An arginine on a helix of the bleomycin resistance protein offered a binder both a positive charge and a long hydrocarbon stem to lie against. Beside it were small alanines and, about two turns along, an aspartate. A second helix and the loop after it completed the site.

The target sequence: MSESILSTAIPQLPSGDIRITAAFFADGLGFEIAAVYAEQRFLIVRRGGAEVHFWQTDTAEDARHYGAASSCYIRVRGIDLLHAEFLRRGVQCRQAPLTQPWGMREMQVDDPYGNAIRFGEDPG

The starting nanobody: QVQLQESGGGLVQAGGSLRLSCAVSGITISSYSMYWYRQAPGKQRELVAIILGGGMPLYADSAKGRFTISRDNTKNTVYLQMDNLKPEDTAVYYCNANIRGRRYWGQGTQVTVSS

This is the structural model for those sequences.
Amino acid sequence: MSESILSTAIPQLPSGDIRITAAFFADGLGFEIAAVYAEQRFLIVRRGGAEVHFWQTDTAEDARHYGAASSCYIRVRGIDLLHAEFLRRGVQCRQAPLTQPWGMREMQVDDPYGNAIRFGEDPG
Amino acid sequence: QVQLQESGGGLVQAGGSLRLSCAVSGITISSYSMYWYRQAPGKQRELVAIILGGGMPLYADSAKGRFTISRDNTKNTVYLQMDNLKPEDTAVYYCNANIRGRRYWGQGTQVTVSS
């Protein structure tokens, strides 16, 4: 053993109630609920290669405060299909897919506590 | 227009049971999460249970083991079966949905549990 090897970073975002966050990610964004740790007030959701963790704040107000400055970025293939799926599931994007000046096609969804969940695709 | 209409509240003795219903009109709920909240006098509104579009329930600690949330998509209706009721369960119970960024609430149904 001669070196440490890092792997994929995992976002850890605030939630005011991990059960509400779980419902949004599952029904709204099509994630699987991988684990609900009620005593630790912690949630893990997954979809494909994407994994996001949530820690529960003392109050919903705190979660909205922290969430307003919190974000994660998820790479995706098929971003326009994903956007159509979100609309069918009843979720509104803050920004529909748009190709940015730097070449990435991106969209954003806000979760119940204001966390910016961004999706990006390299159109190739 | 989306409307949520609760029913089934009332007065019941401790240890008794009630079944609340939330009939939804204006949208098909089969793919949406549906929520029950309650608000006791002098307290903040608190989550009781969630049922996902696929039927998976999620419960607040106060509800586990005593309450059962369910849905009947053919009737566009969500239920809350409340067993072994306690005076602490006395509250107005609200049905709720969050659809396309809008929160919809019913008018609430009173549940009163006497000792």

All structures and binding outcomes here were computed by a model, and none was measured. Numbering runs sequentially along each chain, not by an antibody scheme.

At the start, the binder's Leu47, Ile50, Leu58 and Tyr59 gathered around target Arg19, while its Ser33, Leu52 and Gly53 met target Asp27. Binder Arg100, in CDR3, reached the target's loop at Gly90. Each trial edited the incumbent, the best binder so far.

## Trial 1: Tyr35 and Leu58

In this binder, lysine in place of Tyr35 and methionine in place of Leu58 were predicted to reduce binding. Tyr35 (CDR1) had grazed target Ala23, and Leu58 (CDR2) had rested against target Arg19. The variant had no reliable pose, and neither edit could be blamed alone.

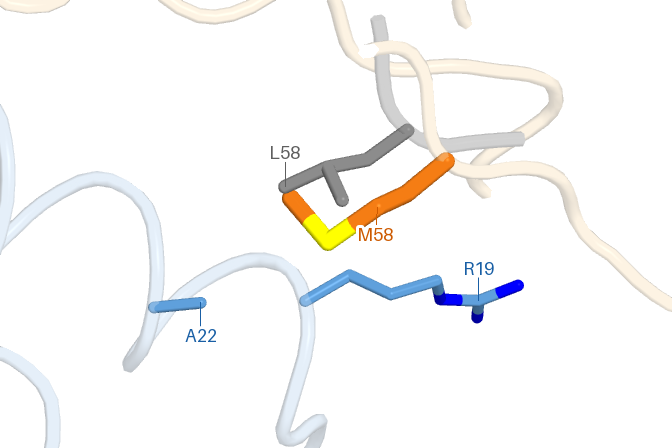
Methionine in place of Leu58 near target Arg19 and Ala22, with the old side chain gray, the new one orange and target residues blue. These views use one predicted model apiece and draw its polar contacts as dashes; some don't hold up in repeat predictions, and the text doesn't count them.

## Trial 2: Tyr32 and Leu58

With methionine in place of Tyr32 and valine in place of Leu58, the modelled hold on the target loosened. Tyr32 (CDR1) had brushed target Asp27 and Arg88 through Gly90. No dependable pose emerged. Both replacements for Leu58 had now accompanied losses, hinting that leucine's shape suited the arginine stem, though neither was tested alone.

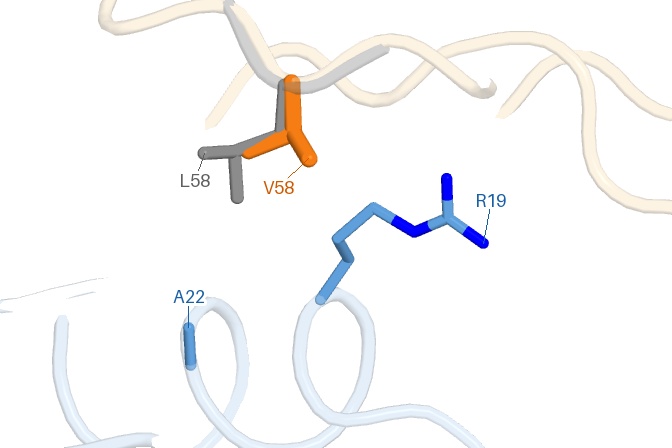
Valine in place of Leu58, overlaid on the earlier pose beside target Arg19 and Ala22.

## Trial 3: Tyr35 and Ile50

Given threonine in place of Tyr35 and phenylalanine in place of Ile50, predicted binding dropped. Ile50 (CDR2) had nestled against target Arg19, Ile20 and Ala23. A rigid ring may have fitted that patch poorly, but the pose was uncertain and Tyr35 had changed too.

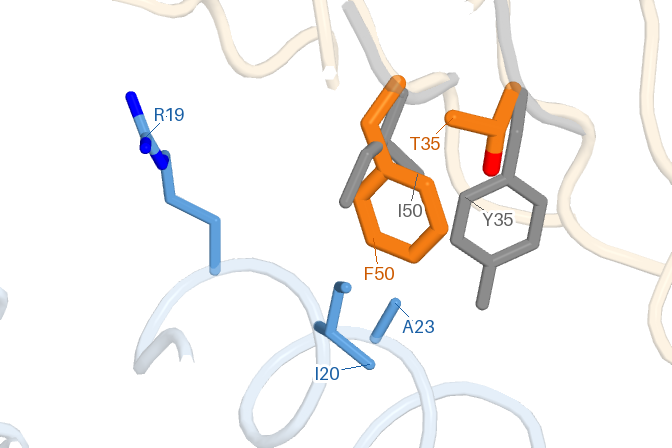
Phenylalanine at 50 and threonine at 35, overlaid on the earlier pose by target Arg19, Ile20 and Ala23.

## Trial 4: Ser31 and Gly53

With threonine in place of Ser31 and arginine in place of Gly53, the binder was expected to bind far more readily. Arg53 (CDR2) kept glycine's backbone hydrogen bond to target Asp27 and laid its side chain against that residue. A positive group plausibly suited the acid, despite the like charge of target Arg89 nearby.

Position 31 (CDR1) lost its faint touch on target Asp27. Elsewhere, binder Asp61 gained a salt bridge to target Arg19, while binder Ser33 lost its backbone hydrogen bond to target Asp27 but kept its other one. Both edits were carried forward.

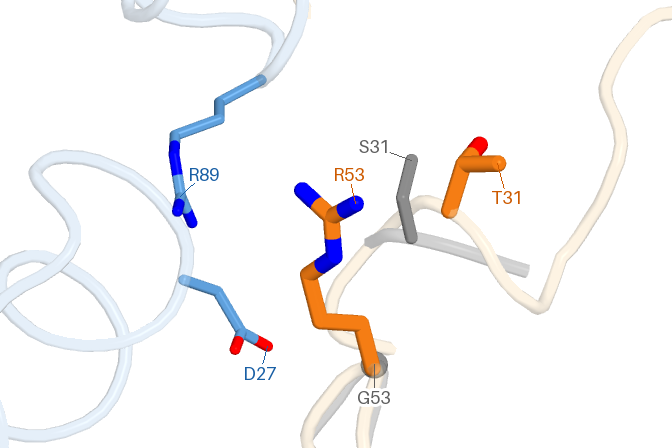
Arginine at 53 and threonine at 31, with target Asp27 and Arg89.

## Trial 5: Ser33

In this binder, glutamine in place of Ser33 sharply reduced predicted binding. Serine, in CDR1, had hydrogen-bonded to target Asp27, and the variant could not be placed reliably. Glutamine can also donate hydrogen bonds, so the likelier problem was size or geometry.

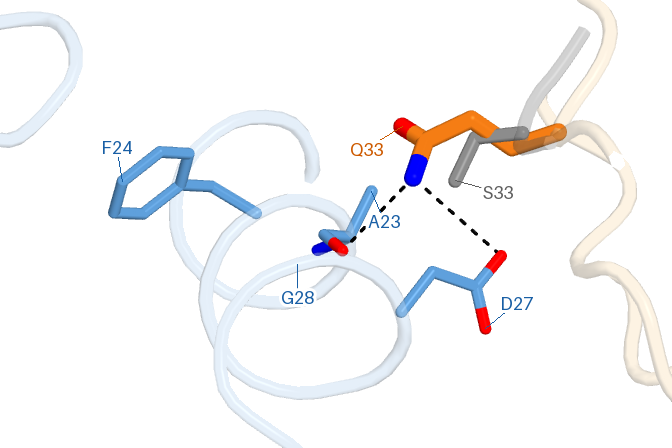
Glutamine in place of Ser33 near target Ala23, Phe24, Asp27 and Gly28.

## Trial 6: Tyr35 and Arg100

Once tryptophan stood in place of Tyr35 and asparagine in place of Arg100, the computed hold loosened greatly. Arg100 had lain against target Leu87 and Gly90, hydrogen-bonding to both backbones. No trustworthy pose remained. Asparagine may have lacked the reach, or tryptophan may have crowded target Ala23.

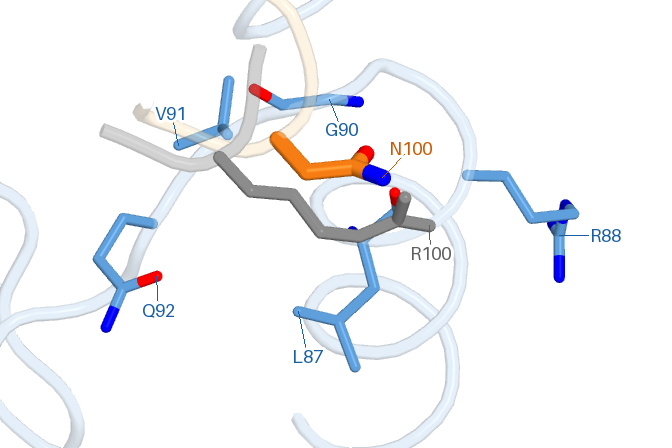
Asparagine in place of Arg100, overlaid on the earlier pose near target Leu87, Arg88 and Gly90 through Gln92.

## Trial 7: Tyr32 and Arg53

Given serine in place of Tyr32 and histidine in place of Arg53, predicted binding fell steeply, leaving no credible pose. Histidine, shorter and mostly uncharged, was perhaps a poor substitute against target Asp27. Removing the tyrosine that had skimmed target Arg89 and Gly90 could also have contributed.

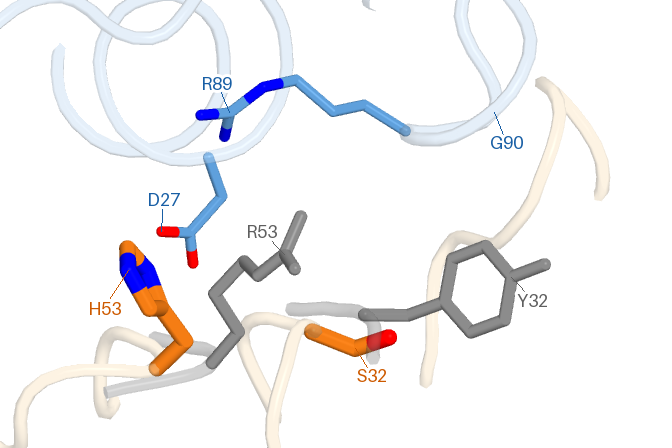
Histidine at 53 and serine at 32, with target Asp27, Arg89 and Gly90.

## Trial 8: Ile50 and Leu52

Carrying valine in place of Ile50 and methionine in place of Leu52, the binder was expected to bind far less readily. The original CDR2 pair had covered the target helix at Arg19, Ile20, Ala23 and Asp27. These conservative edits left no convincing pose, suggesting that shape mattered as well as hydrophobicity.

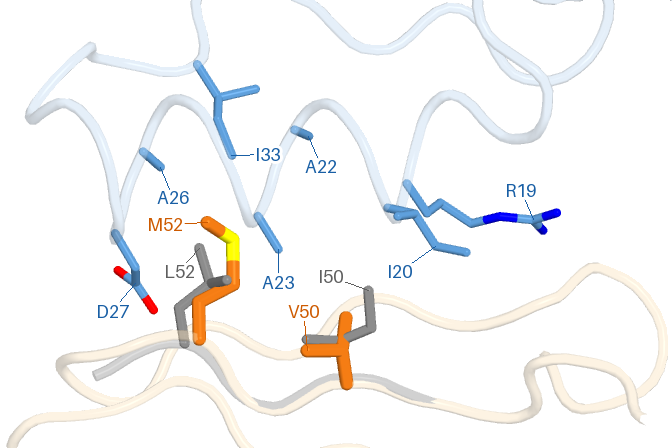
Valine at 50 and methionine at 52, overlaid on the earlier pose along target Arg19, Ile20, Ala23 and Asp27.

## Trial 9: Tyr32

In this binder, isoleucine in place of Tyr32 was predicted to weaken binding. Isoleucine still grazed target Asp27 but no longer reached target Arg89 or Gly90. Added packing of binder Leu47 on target Arg19 did not compensate, so the ring's light contacts apparently counted.

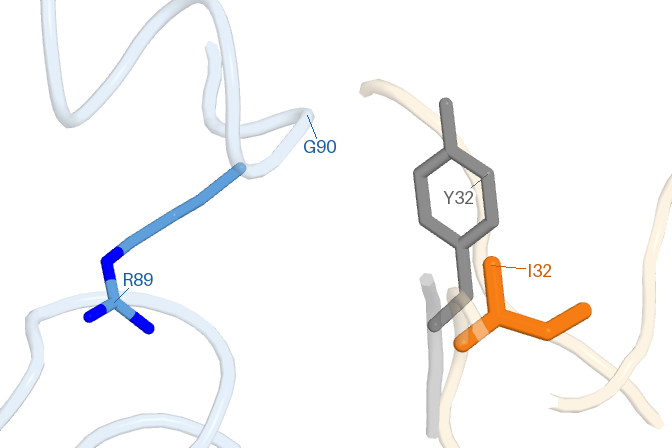
Isoleucine in place of Tyr32 near target Arg89 and Gly90.

## Trial 10: Arg53

With isoleucine in place of Arg53, the modelled hold slackened severely, and no pose was dependable. This single edit showed that the incumbent relied on the arginine. A branched, uncharged side chain presumably could not lie against target Asp27 in the same way.

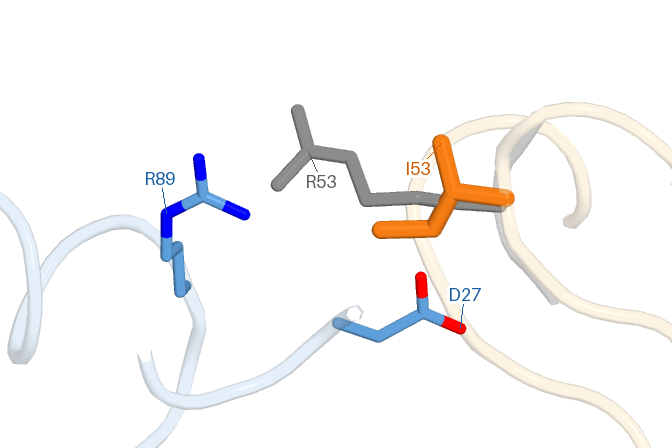
Isoleucine in place of Arg53, with target Asp27 and Arg89.

## Trial 11: Arg103

Given asparagine in place of Arg103, predicted binding rose. Neither residue at this CDR3 position made lasting contact with the target, so the contacts did not explain the gain. The edit joined the incumbent.

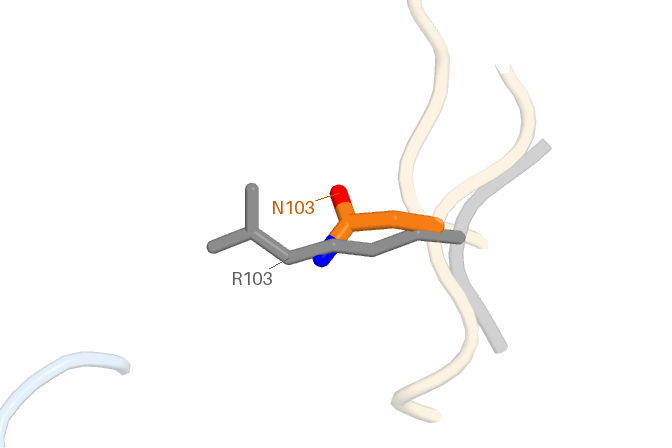
Asparagine in place of Arg103, with no target residue close enough to draw.

## Trial 12: Ser33 and Gly101

With valine in place of Ser33 and tryptophan in place of Gly101, the binder was predicted to bind much less readily. Valine had no hydroxyl to offer target Asp27, and tryptophan added bulk where CDR3 had just skirted target Gln92. Either could have explained the lack of a reliable pose.

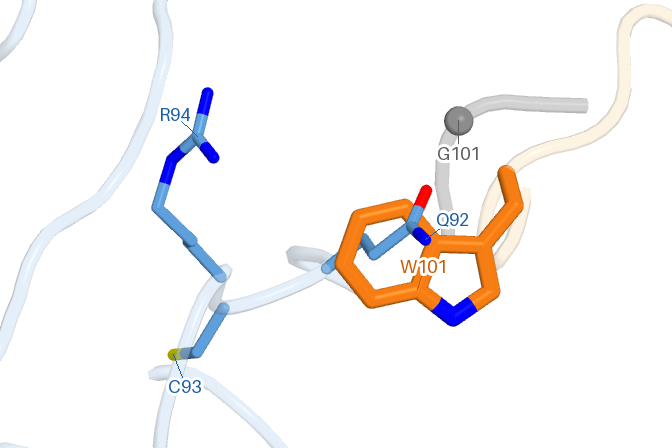
Tryptophan in place of Gly101, overlaid on the earlier pose by target Gln92, Cys93 and Arg94.

## Trial 13: Ser33 and Arg53

In this binder, asparagine in place of Ser33 and threonine in place of Arg53 greatly reduced computed binding. Two partners of target Asp27 changed together, and the pose became uncertain. Both newcomers were polar, so polarity alone seemed insufficient.

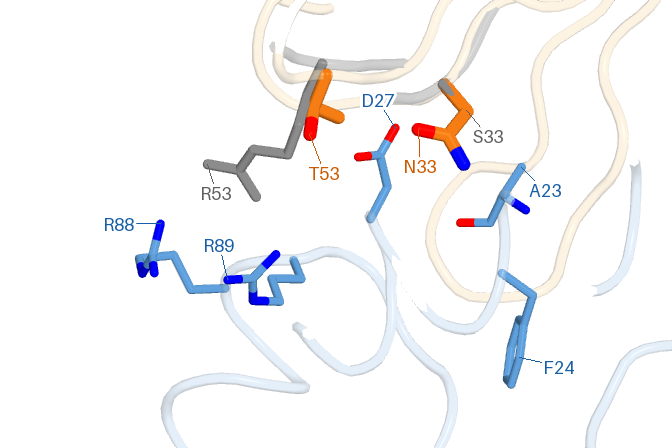
Asparagine at 33 and threonine at 53, overlaid on the earlier pose near target Ala23, Asp27 and Arg89.

## Trial 14: Tyr32 and Tyr59

When asparagine sat in place of Tyr32 and valine in place of Tyr59, the predicted hold loosened. Asn32, like isoleucine earlier, grazed only target Asp27. In CDR2, the backbone hydrogen bond from position 59 to target Arg19 gave way to a faint touch. Valine has the same backbone groups, so it may have shifted the chain.

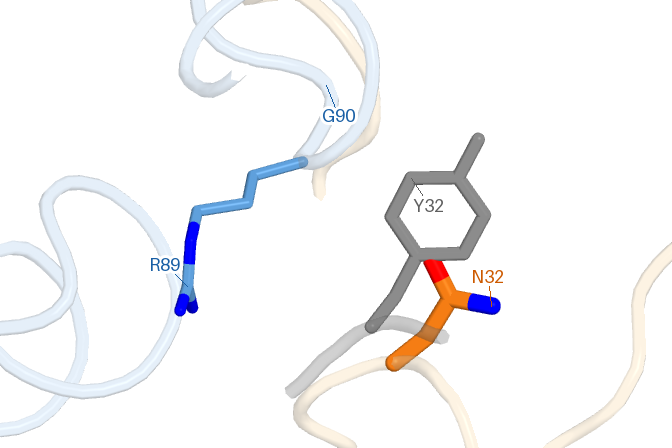
Asparagine in place of Tyr32 near target Arg89 and Gly90.

## Trial 15: Thr31

Given serine in place of Thr31, predicted binding stayed about level. Threonine had lightly touched target Arg89, while serine made no persistent contact. This reversion suggested that Arg53 had supplied the gain in trial 4. The incumbent kept threonine.

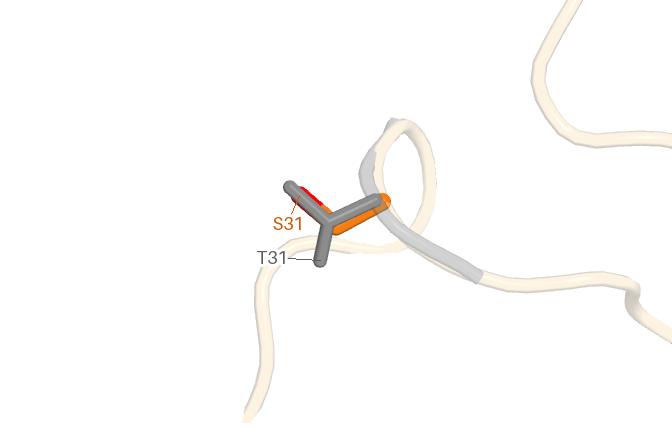
Serine in place of Thr31, with no target residue within drawing range.

## Trial 16: Ile29 and Thr31

Bearing valine in place of Ile29 and serine in place of Thr31, the binder was expected to bind more readily. Serine alone had made little difference, which pointed to Val29 (CDR1) or the combination. Neither residue held a steady target contact, leaving the gain unexplained. Both edits were kept.

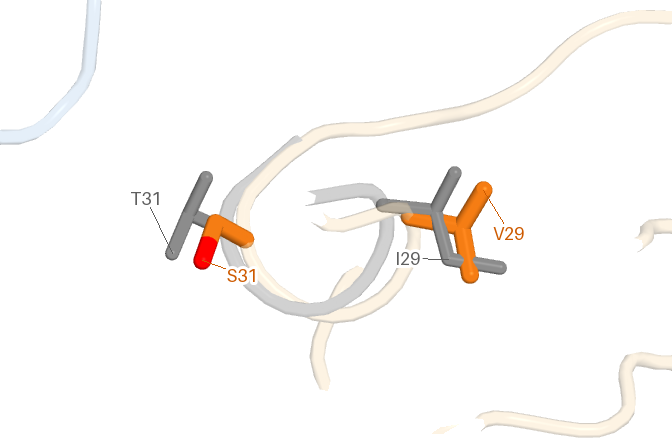
Valine at 29 and serine at 31, with no target residue near enough to show.

## What the target wanted

The trial 16 design was the best overall, with a confidently modelled interface and far stronger predicted binding than the start. It differed by Val29, Arg53 and Asn103.

The final sequence: QVQLQESGGGLVQAGGSLRLSCAVSGITVSSYSMYWYRQAPGKQRELVAIILRGGMPLYADSAKGRFTISRDNTKNTVYLQMDNLKPEDTAVYYCNANIRGRNYWGQGTQVTVSS

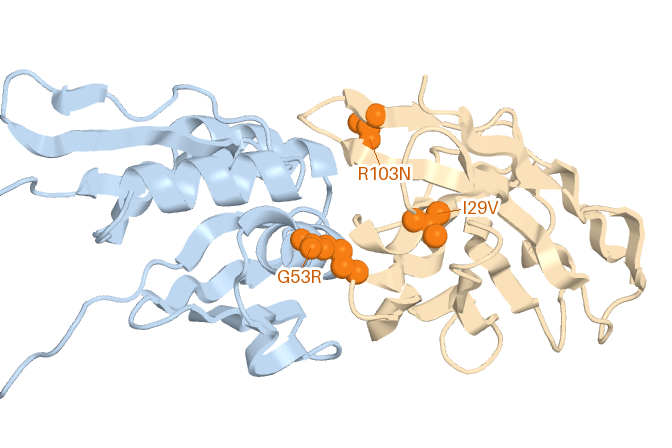
The final complex, with the target pale blue, the binder pale orange and side chains changed from the start as orange spheres.

At target Asp27, the predictions favored a small hydroxyl at binder position 33 and a long, positive arginine at 53. Along target Arg19, Ile20 and Ala23, they favored the aliphatic shapes of binder Leu47, Ile50, Leu52 and Leu58, with binder Tyr59 supplying a backbone hydrogen bond and Asp61 a countercharge. Toward target Leu87 through Gly90, they favored the reach of binder Arg100 and the ring of Tyr32. Away from the contacts, they preferred binder Val29 and Asn103.

The predictions argued against enlarging binder Ser33, or replacing Arg53 or Tyr32 with the shorter side chains tried. Reshaping the aliphatic cluster or altering binder Tyr35, Tyr59, Arg100 or Gly101 also looked risky, though that evidence came only from paired edits.